# Nanobody design against a GIPC GH2 domain-containing protein

Target, a GIPC GH2 domain-containing protein from Muroidea: MHYLVILSLKPSEAKAKAIEKVDDLLELYMGIRDIDLATTMFEAGKDKRNPDEFAVALDETLGDFAFPDEFVFDVWGAIGDAKQGR

Starting nanobody (numbered sequentially, not by an antibody scheme): DVQLVESGGGSVQAGGSLRLSCAASGKISSKYVMGWFRQAPGKEREGVAAGIFSLGRAYYADSVKGRFTVSLDNAENTVYLQMNSLKPEDTALYYCAAARNIRGFFIDPDEVDYWGQGTQVTVSS

Backbone model:
């Protein structure tokens, strides 16, 4: 049996990768690119425990502007990957 | 009930500037993304610029990036499109639009809630 060593990213590298991924999701779902907004979304979710807490944090951070549920869940996934060094 | 009325269209030479205005009558919630579409003869209507003004963010089609600026005057309830360095390919009927989601401008125009009647911009070489 072959063993694959999975390399973890440094915290700063994982964060940068996640923010770029959020920006890619903005383009896919919303048709826009905005690295500053992507950073704001990452920061709002990085210390949240579940996607429901994340959705609430987005509403509080971004006001009345709403994002589609599928987009929010995919962004949550990108944040989760960063937390695990992926 | 919201009505959008555009003005400021006209004819200019290439390299010139125009400023379009969109006056909104009625109450527009901060939940609306507002912006501009254009339609050239024989082409589909395309999103040009959109502002999420509650967030202070604006977004543009690649073809106008760096040349066009969308902005809001809250006191006048009026959205502007400043168009600089105009090119003949900018010739089109320009529409003001409001939608609850930025997707309406760059992915799915069927998500636009309100449309203006359009104002013509003609750019000659």
């Amino acid at each position: 049996m072959h063993y694959l060593v999975i390399l973890s990213l440094k915290p700063s590298e994982a964060k940068a990768k996640a923010i770029e991924k959020v920006d890619d999701l903005l383009e896919l779902y919303m048709g826009i690119r905005d690295i500053d907004l992507a950073t704001t979304m990452f920061e709002a979710g990085k210390d949240k425990r579940n996607p429901d807490e994340f959705a609430v944090a987005l509403d509080e951070t971004l006001g009345d502007f709403a994002f589609p549920d599928e987009f929010v869940f995919d962004v949550w996934g990108a944040i989760g990957d960063a937390k695990q060094g992926r | 009930d919201v009505q959008l009325v555009e003005s400021g269209g006209g004819s200019v030479q290439a390299g010139g500037s125009l400023r379009l205005s969109c006056a909104a009558s009625g109450k527009i919630s901060s939940k609306y993304v507002m912006g501009w579409f254009r339609q050239a003869p024989g082409k589909e209507r395309e999103g040009v610029a959109a502002g999420i003004f509650s967030l202070g963010r604006a977004y543009y089609a690649d073809s106008v990036k760096g040349r066009f600026t969308v902005s809001l005057d809250n006191a006048e309830n009026t959205v502007y499109l400043q168009m600089n360095s105009l090119k003949p390919e900018d010739t089109a009927l320009y529409y003001c639009a409001a939608a609850r989601n930025i997707r309406g401008f760059f992915i799915d125009p069927d998500e636009v809630d309100y449309w203006g009647q359009g104002t013509q911009v003609t750019v000659s070489s």

Every structure and outcome here is a computer prediction, and none is a laboratory measurement.

Trial 1. Is R57Q, in CDR2, a stronger binder than the starting design, a weaker one, or no different? Prediction: much weaker. The binder's Arg57 forms a salt bridge with target Asp34 and lies against Asp36. Glutamine can hydrogen bond but has no positive charge to offer these acids, which probably explains why the variant finds no reliable binding position. The starting design remains the current lead.

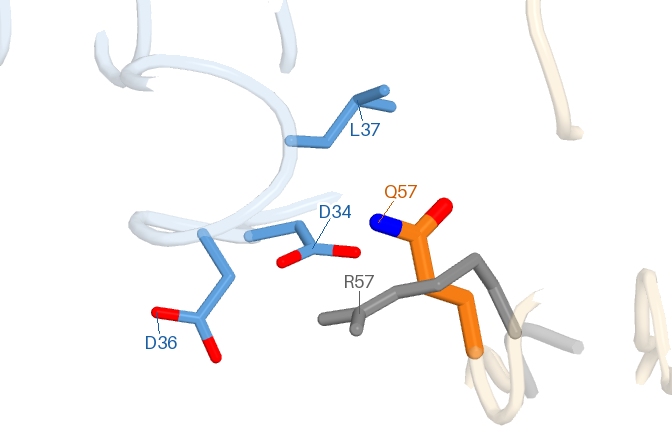
R57Q overlaid on the earlier pose near target Asp34, Asp36 and Leu37, with the old side chain gray, the new one orange and target residues blue. These views use one predicted model apiece and draw its polar contacts as dashes; a bond that most other predictions lack is treated as absent in the text.

Trial 2. Does I52N, in CDR2, compromise binding relative to the current lead? Prediction: yes, severely. The binder's Ile52 rests against the ring of target Phe65, on a helix. With asparagine there, the complex cannot be modelled with confidence. A polar amide is likely a poor substitute for a hydrocarbon beside an aromatic ring, and Ile52 stays.

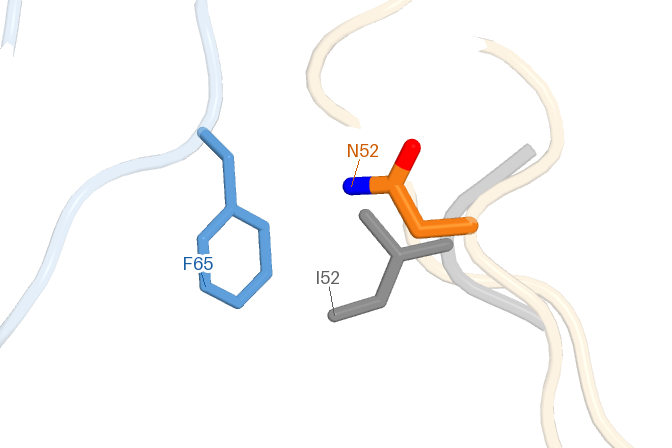
I52N overlaid on the earlier pose beside target Phe65.

Trial 3. Is binding gained or reduced with L55K/Y59R/I107Q? Prediction: greatly reduced. In the current lead, CDR2's Leu55 touches target Leu62, while its Tyr59 lies on target Ile32 and Asp34 and hydrogen bonds to the latter. CDR3's Ile107 covers target Met30 and Gly31. The variant puts charged or polar groups at all these largely nonpolar contacts and has no dependable pose. No single change can be blamed, and none is kept.

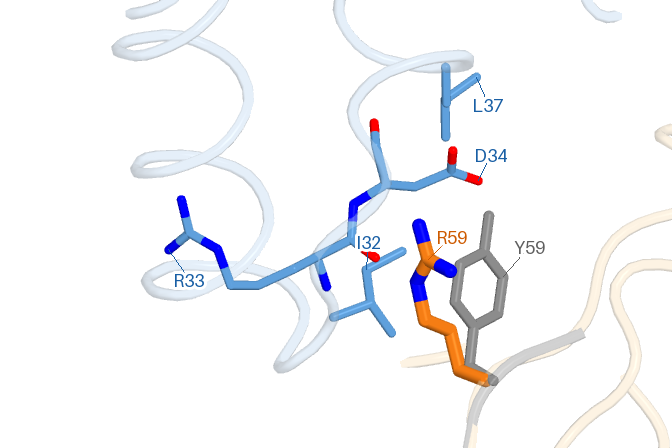
Y59R overlaid on the earlier pose near target Ile32, Arg33, Asp34 and Leu37.

Trial 4. Is R57L/R103K/F106Y deleterious to binding? Prediction: yes, highly so. Leucine cannot make the binder's salt bridge from position 57 to target Asp34. In CDR3, Arg103 had hydrogen bonded to the backbone of target Tyr29 and touched Met30, and Phe106 had lain over target Gly31 and Ile32. No clear arrangement emerges for the variant, which is dropped. Given trial 1, the lost charge could be enough, but the CDR3 changes may also contribute.

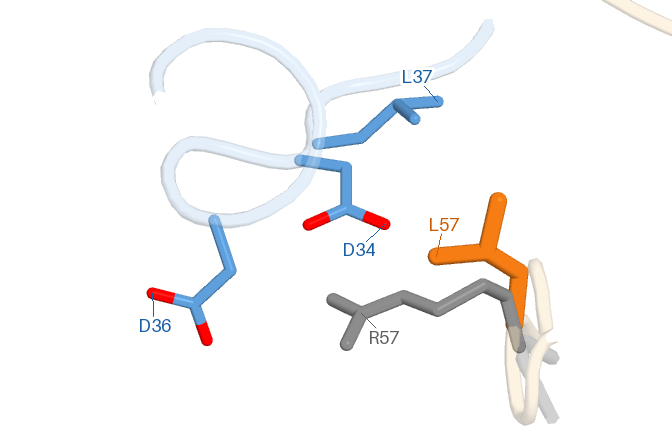
R57L overlaid on the earlier pose near target Asp34, Asp36 and Leu37.

Trial 5. What happens to binding with R57D? Prediction: it gets far weaker. Where the binder's arginine paired with target Asp34 and touched Asp36, a negative charge would now face both acids. Repulsion on top of the lost salt bridge plausibly explains why the variant cannot be placed reliably. The current lead is unchanged.

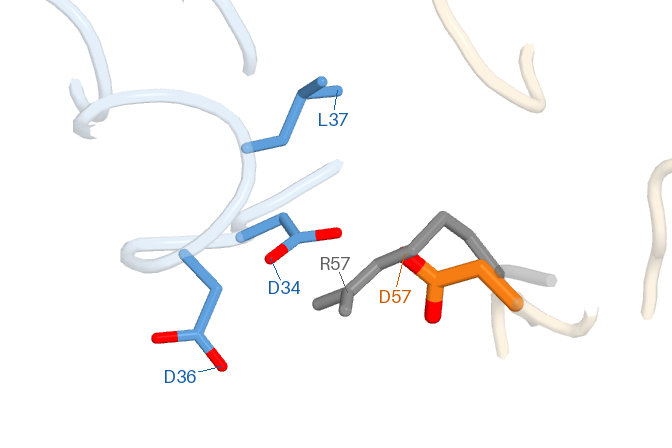
R57D overlaid on the earlier pose near target Asp34, Asp36 and Leu37.

Trial 6. Which bin does I52D belong in: stronger binder, weaker binder or no change? Prediction: weaker, by a wide margin. The binder gives up the isoleucine that meets target Phe65, and again no trustworthy pose results. Burying a carboxylate is costly, but neutral asparagine also fared badly, so the shared problem is probably the loss of a nonpolar side chain. The change is discarded.

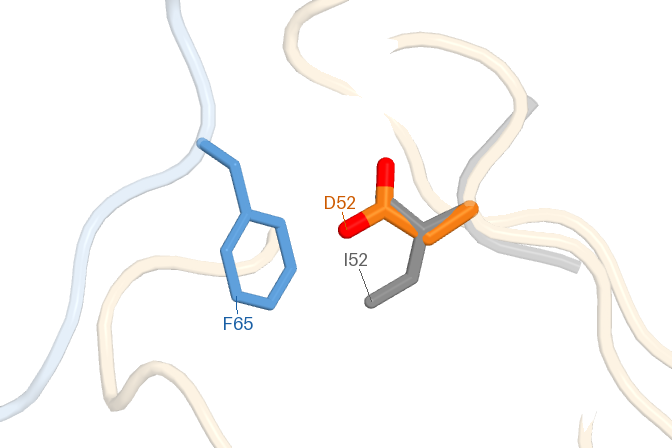
I52D overlaid on the earlier pose beside target Phe65.

Trial 7. Does Y59V compromise binding? Prediction: yes, badly. The binder's Tyr59 spans the target loop residues Ile32 and Asp34, combining ring contact with a hydrogen bond to the acid. Valine is much shorter and has no hydroxyl, so it probably cannot do either job well. Its placement on the target is uncertain, and tyrosine is retained.

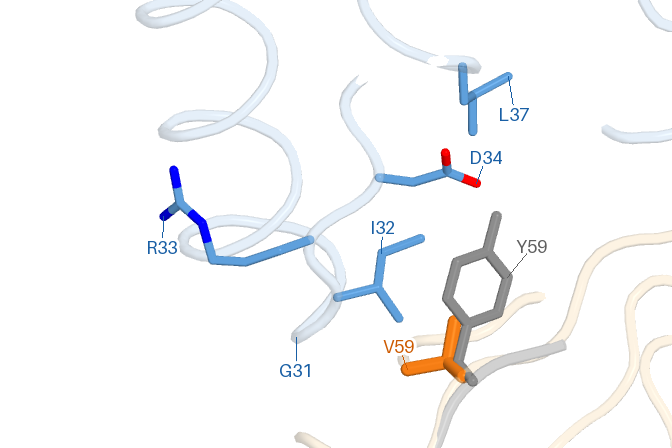
Y59V overlaid on the earlier pose near target Gly31, Ile32, Arg33, Asp34 and Leu37.

Trial 8. Does R57K gain binding or reduce it? Prediction: binding is gained. Lysine keeps the salt bridge to target Asp34 but gives up arginine's packing against Asp34 and Asp36. Elsewhere, the binder's Ser54 gains a hydrogen bond to target Asp64, and its Tyr59 reaches target Phe65. The binder's Lys31, Leu55 and Ile102 lose contact with target Asp64, Leu62 and Ile32, respectively. A slimmer cation may let CDR2 settle better while preserving the charge pair. This variant becomes the current lead.

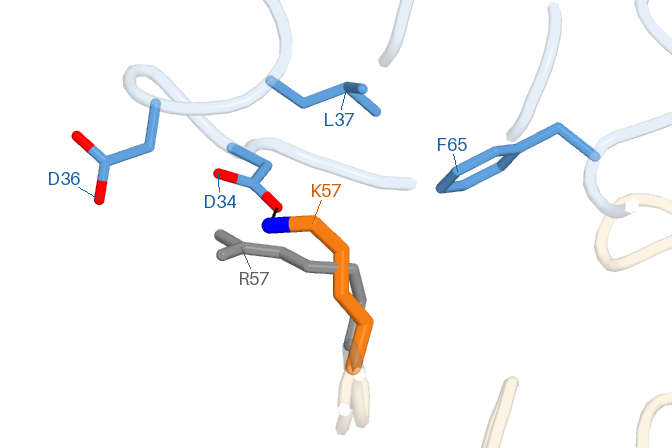
R57K with target Asp34, Asp36, Leu37 and Phe65.

Trial 9. Is L55G/I102N/R103Q deleterious? Prediction: yes, strongly. In the current lead, the binder's Leu55 touches target Phe65 and its Ile102 touches target Met30. Its Arg103 hydrogen bonds to the target's Tyr29 backbone and lies against Met30 and Pro68. The changes remove nonpolar surface and shorten the donor at 103, leaving no convincing pose. Their separate effects are unknown, and all are dropped.

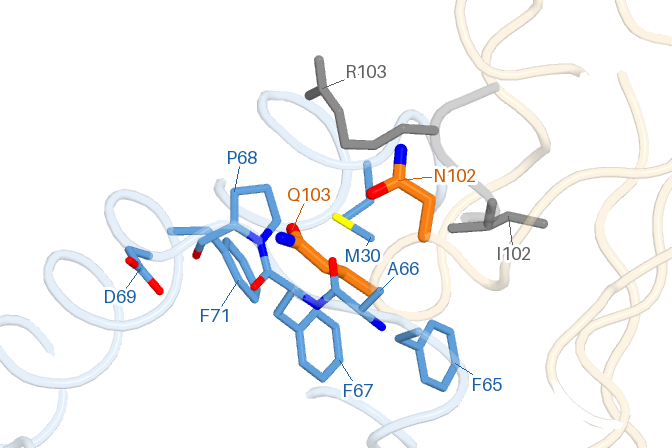
R103Q/I102N overlaid on the earlier pose near target residues including Met30, Phe65, Ala66 and Pro68.

Trial 10. What happens to binding if we go with I102L, in CDR3? Prediction: it gets weaker. Leucine keeps the contact with target Met30 and adds Ile32, while the binder's Val33 and Leu55 pick up target Phe65 and Leu62, respectively. However, the binder loses its Ser54 hydrogen bond to target Asp64, its Tyr59 contact with target Phe65 and its Arg103 contact with target Met30. These losses may outweigh the gains. The current lead keeps Ile102.

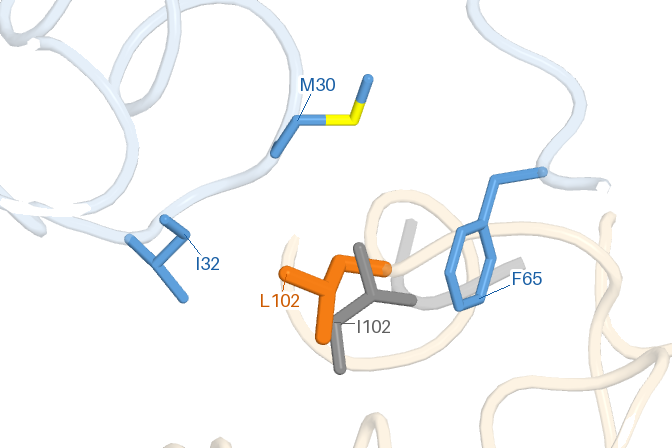
I102L with target Met30, Ile32 and Phe65.

Trial 11. Is Y59F a stronger binder, a weaker binder or no different? Prediction: far weaker. The ring still lies on target Ile32 and Asp34, but the hydrogen bond to Asp34 and the contact with Phe65 disappear. The binder's Ser30 replaces Ser54 as the partner of target Asp64, and its Leu55 and Ile102 regain target Leu62 and Ile32. Since only a hydroxyl is removed, that group appears important to seating CDR2. The change is not kept.

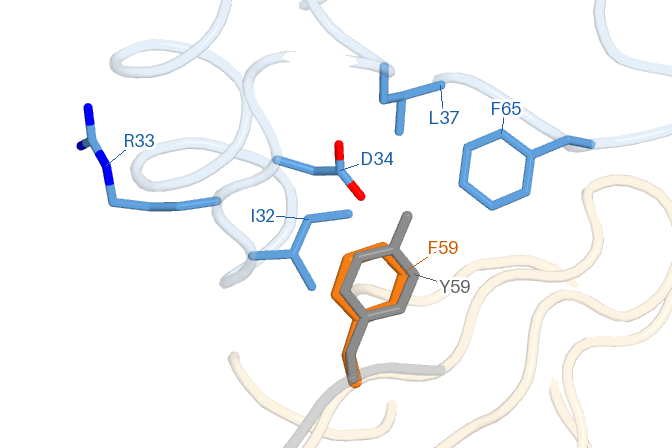
Y59F with target Ile32, Arg33, Asp34, Leu37 and Phe65.

Trial 12. Does Y59W compromise binding relative to the current lead? Prediction: yes, heavily. Tryptophan still hydrogen bonds to target Asp34 and touches Ile32, but no longer packs against Asp34 or Phe65. The binder's Leu55 regains target Leu62. A hydrogen bond alone thus seems insufficient: this site probably needs tyrosine's shape as well as its donor. Tyr59 stays.

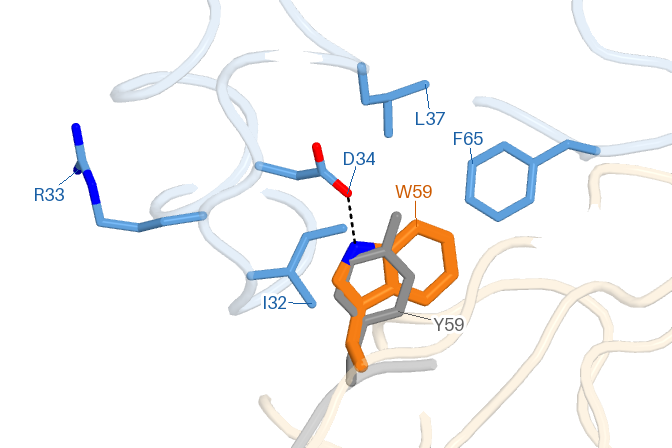
Y59W with target Ile32, Arg33, Asp34, Leu37 and Phe65.

Trial 13. Is binding gained or reduced with I107V, in CDR3? Prediction: neither; it is about the same. Valine, one carbon smaller, keeps the contact with target Met30 and loses that with Gly31. This suggests that touching Gly31 from this position adds little. The current lead stands.

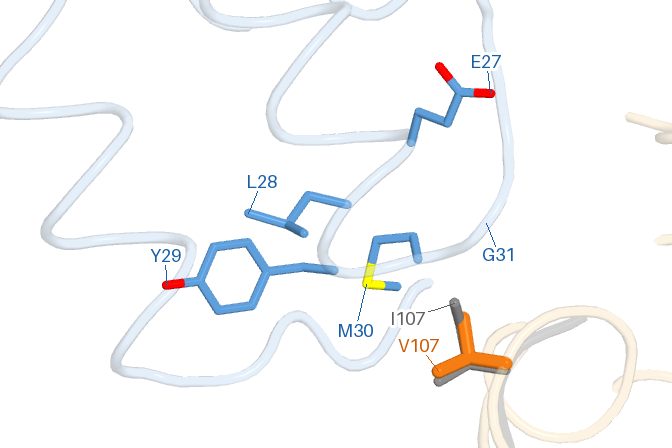
I107V beside the target stretch from Glu27 to Gly31.

Trial 14. Is L55Q, in CDR2, deleterious to binding? Prediction: no, it is advantageous. Leucine touched only target Phe65. Glutamine keeps that contact, adds Leu62 and hydrogen bonds to the backbone of Thr61 in the same helical region. The binder's Ile52 also gains target Asp64, and its Ile102 regains target Ile32. Glutamine likely suits this spot because its stem packs while its amide reaches a polar partner. The variant is the new current lead.

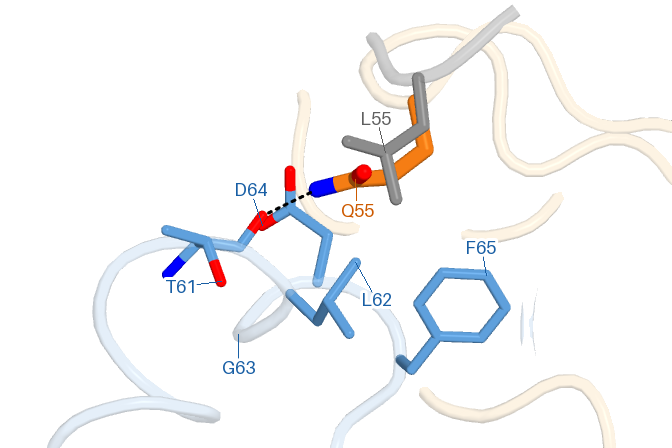
L55Q beside the target stretch from Thr61 to Phe65.

Trial 15. What happens to binding with K57F? Prediction: it weakens sharply. In the current lead, the binder's Lys57 pairs with target Asp34 and also touches Phe65. An aromatic ring might suit Phe65, but it cannot form a salt bridge, and the variant has no credible pose. This fits the apparent need for a positive charge at 57, so lysine is retained.

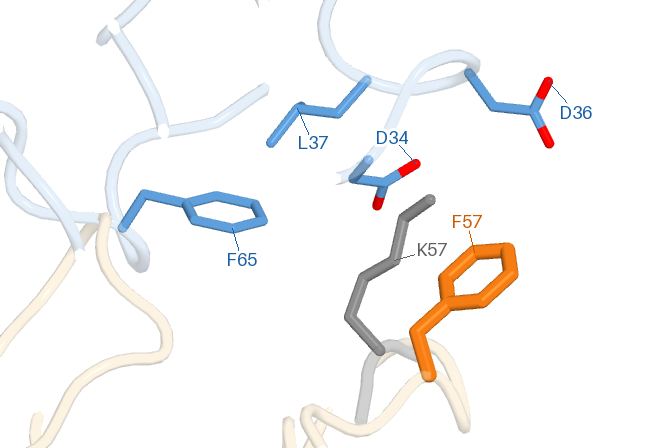
K57F overlaid on the earlier pose near target Asp34, Asp36, Leu37 and Phe65.

Trial 16. Where does Q55I/K57R/I107K fall: stronger binder, weaker binder or no change? Prediction: much weaker. The binder's Ile55 only grazes target Phe65, losing the Thr61 hydrogen bond and the Leu62 contact. Its Arg57 keeps the salt bridge to target Asp34 but leaves Phe65. Its Lys107 still covers target Met30 and Gly31, and trades a contact with Tyr29 for a hydrogen bond to the Leu28 backbone. Giving up the favorable residues at 55 and 57 is a plausible cause, though no change is isolated. None is carried forward.

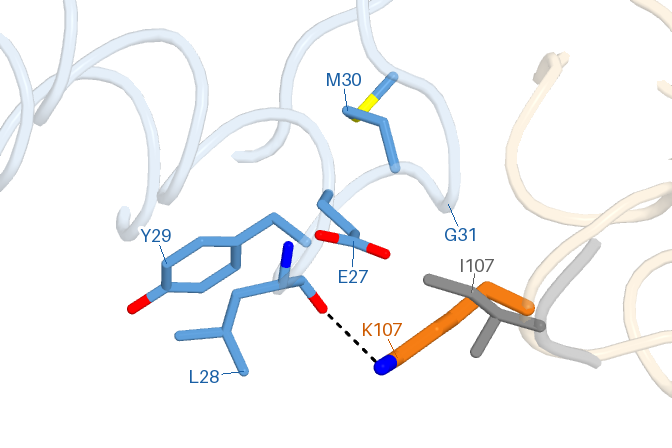
I107K beside the target stretch from Glu27 to Gly31.

Trial 17. Does Q55N/Y59F/I102Y compromise binding? Prediction: yes, greatly. The binder's shorter Asn55 may not reach the target's Thr61 backbone, its Phe59 cannot hydrogen bond to target Asp34, and its Tyr102 adds bulk where isoleucine met target Met30 and Ile32. The modelled complex is too uncertain to show new contacts. Y59F was very unfavorable alone and could account for the result, so little is learned about the other changes. The current lead remains.

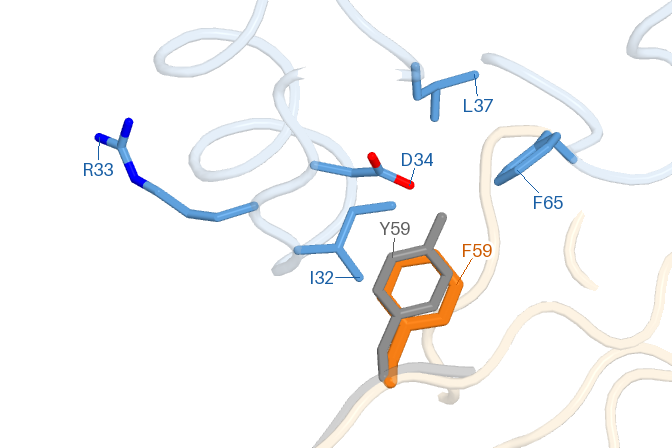
Y59F overlaid on the earlier pose near target Ile32, Arg33, Asp34, Leu37 and Phe65.

Trial 18. Is binding gained or reduced with I102L/F106W/I107V, all in CDR3? Prediction: gained. The binder's Leu102 keeps target Ile32 and trades Met30 for Phe65. Its Trp106 lays a larger ring over target Gly31 and Ile32, as phenylalanine did before, and its Val107 keeps target Met30 while releasing Tyr29 and Gly31. The binder's Asn101 now touches target Met30 and Ala66. On an earlier lead, I102L alone was unfavorable and I107V neutral, but F106W is never tested alone, so the credit belongs to the combination. All three are carried forward.

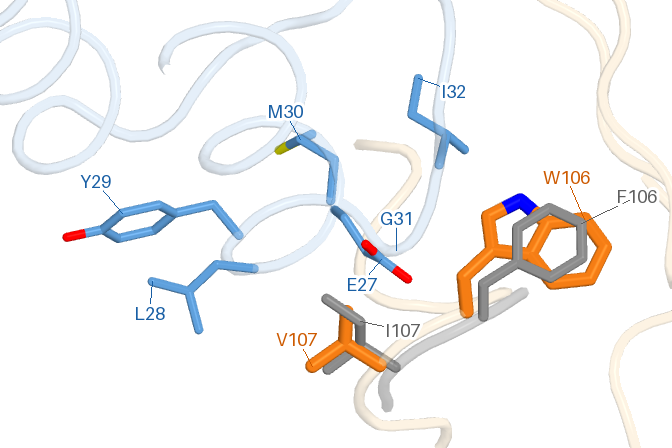
I107V/F106W beside the target stretch from Glu27 to Ile32.

The best design overall is that of trial 18, carrying L55Q/R57K/I102L/F106W/I107V. It has a confidently modelled interface and is predicted to bind far better than the starting nanobody.

Final sequence: DVQLVESGGGSVQAGGSLRLSCAASGKISSKYVMGWFRQAPGKEREGVAAGIFSQGKAYYADSVKGRFTVSLDNAENTVYLQMNSLKPEDTALYYCAAARNLRGFWVDPDEVDYWGQGTQVTVSS

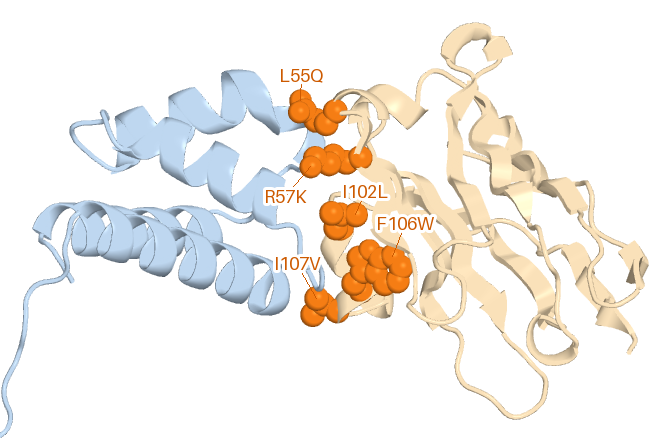
The whole final complex, with the target pale blue, the binder pale orange and the side chains that differ from the start as orange spheres.

Against this target, the predictions favor a binder that meets Asp34 with both a positive charge and a hydrogen bond. Lysine at binder position 57 does better than arginine, and tyrosine at 59 supplies the hydrogen bond while covering target Ile32 and Phe65. Along the target helix, they favor nonpolar Ile52 against Phe65 and Gln55 reaching the Thr61 backbone, with the binder's Ser54 bonding to target Asp64.

In CDR3, the favored design covers target Met30, Gly31, Ile32 and Phe65 with the nonpolar set Leu102, Trp106 and Val107. The binder's Arg103 and Asn101 hydrogen bond to the target backbone at Tyr29 and Ala66, respectively, though neither is tested alone.

The predictions argue against a neutral or acidic residue at binder position 57, a small polar or acidic one at 52, and valine, phenylalanine or tryptophan at 59. They also caution against judging a change by its own new contacts, since even a conservative swap can cost interactions elsewhere.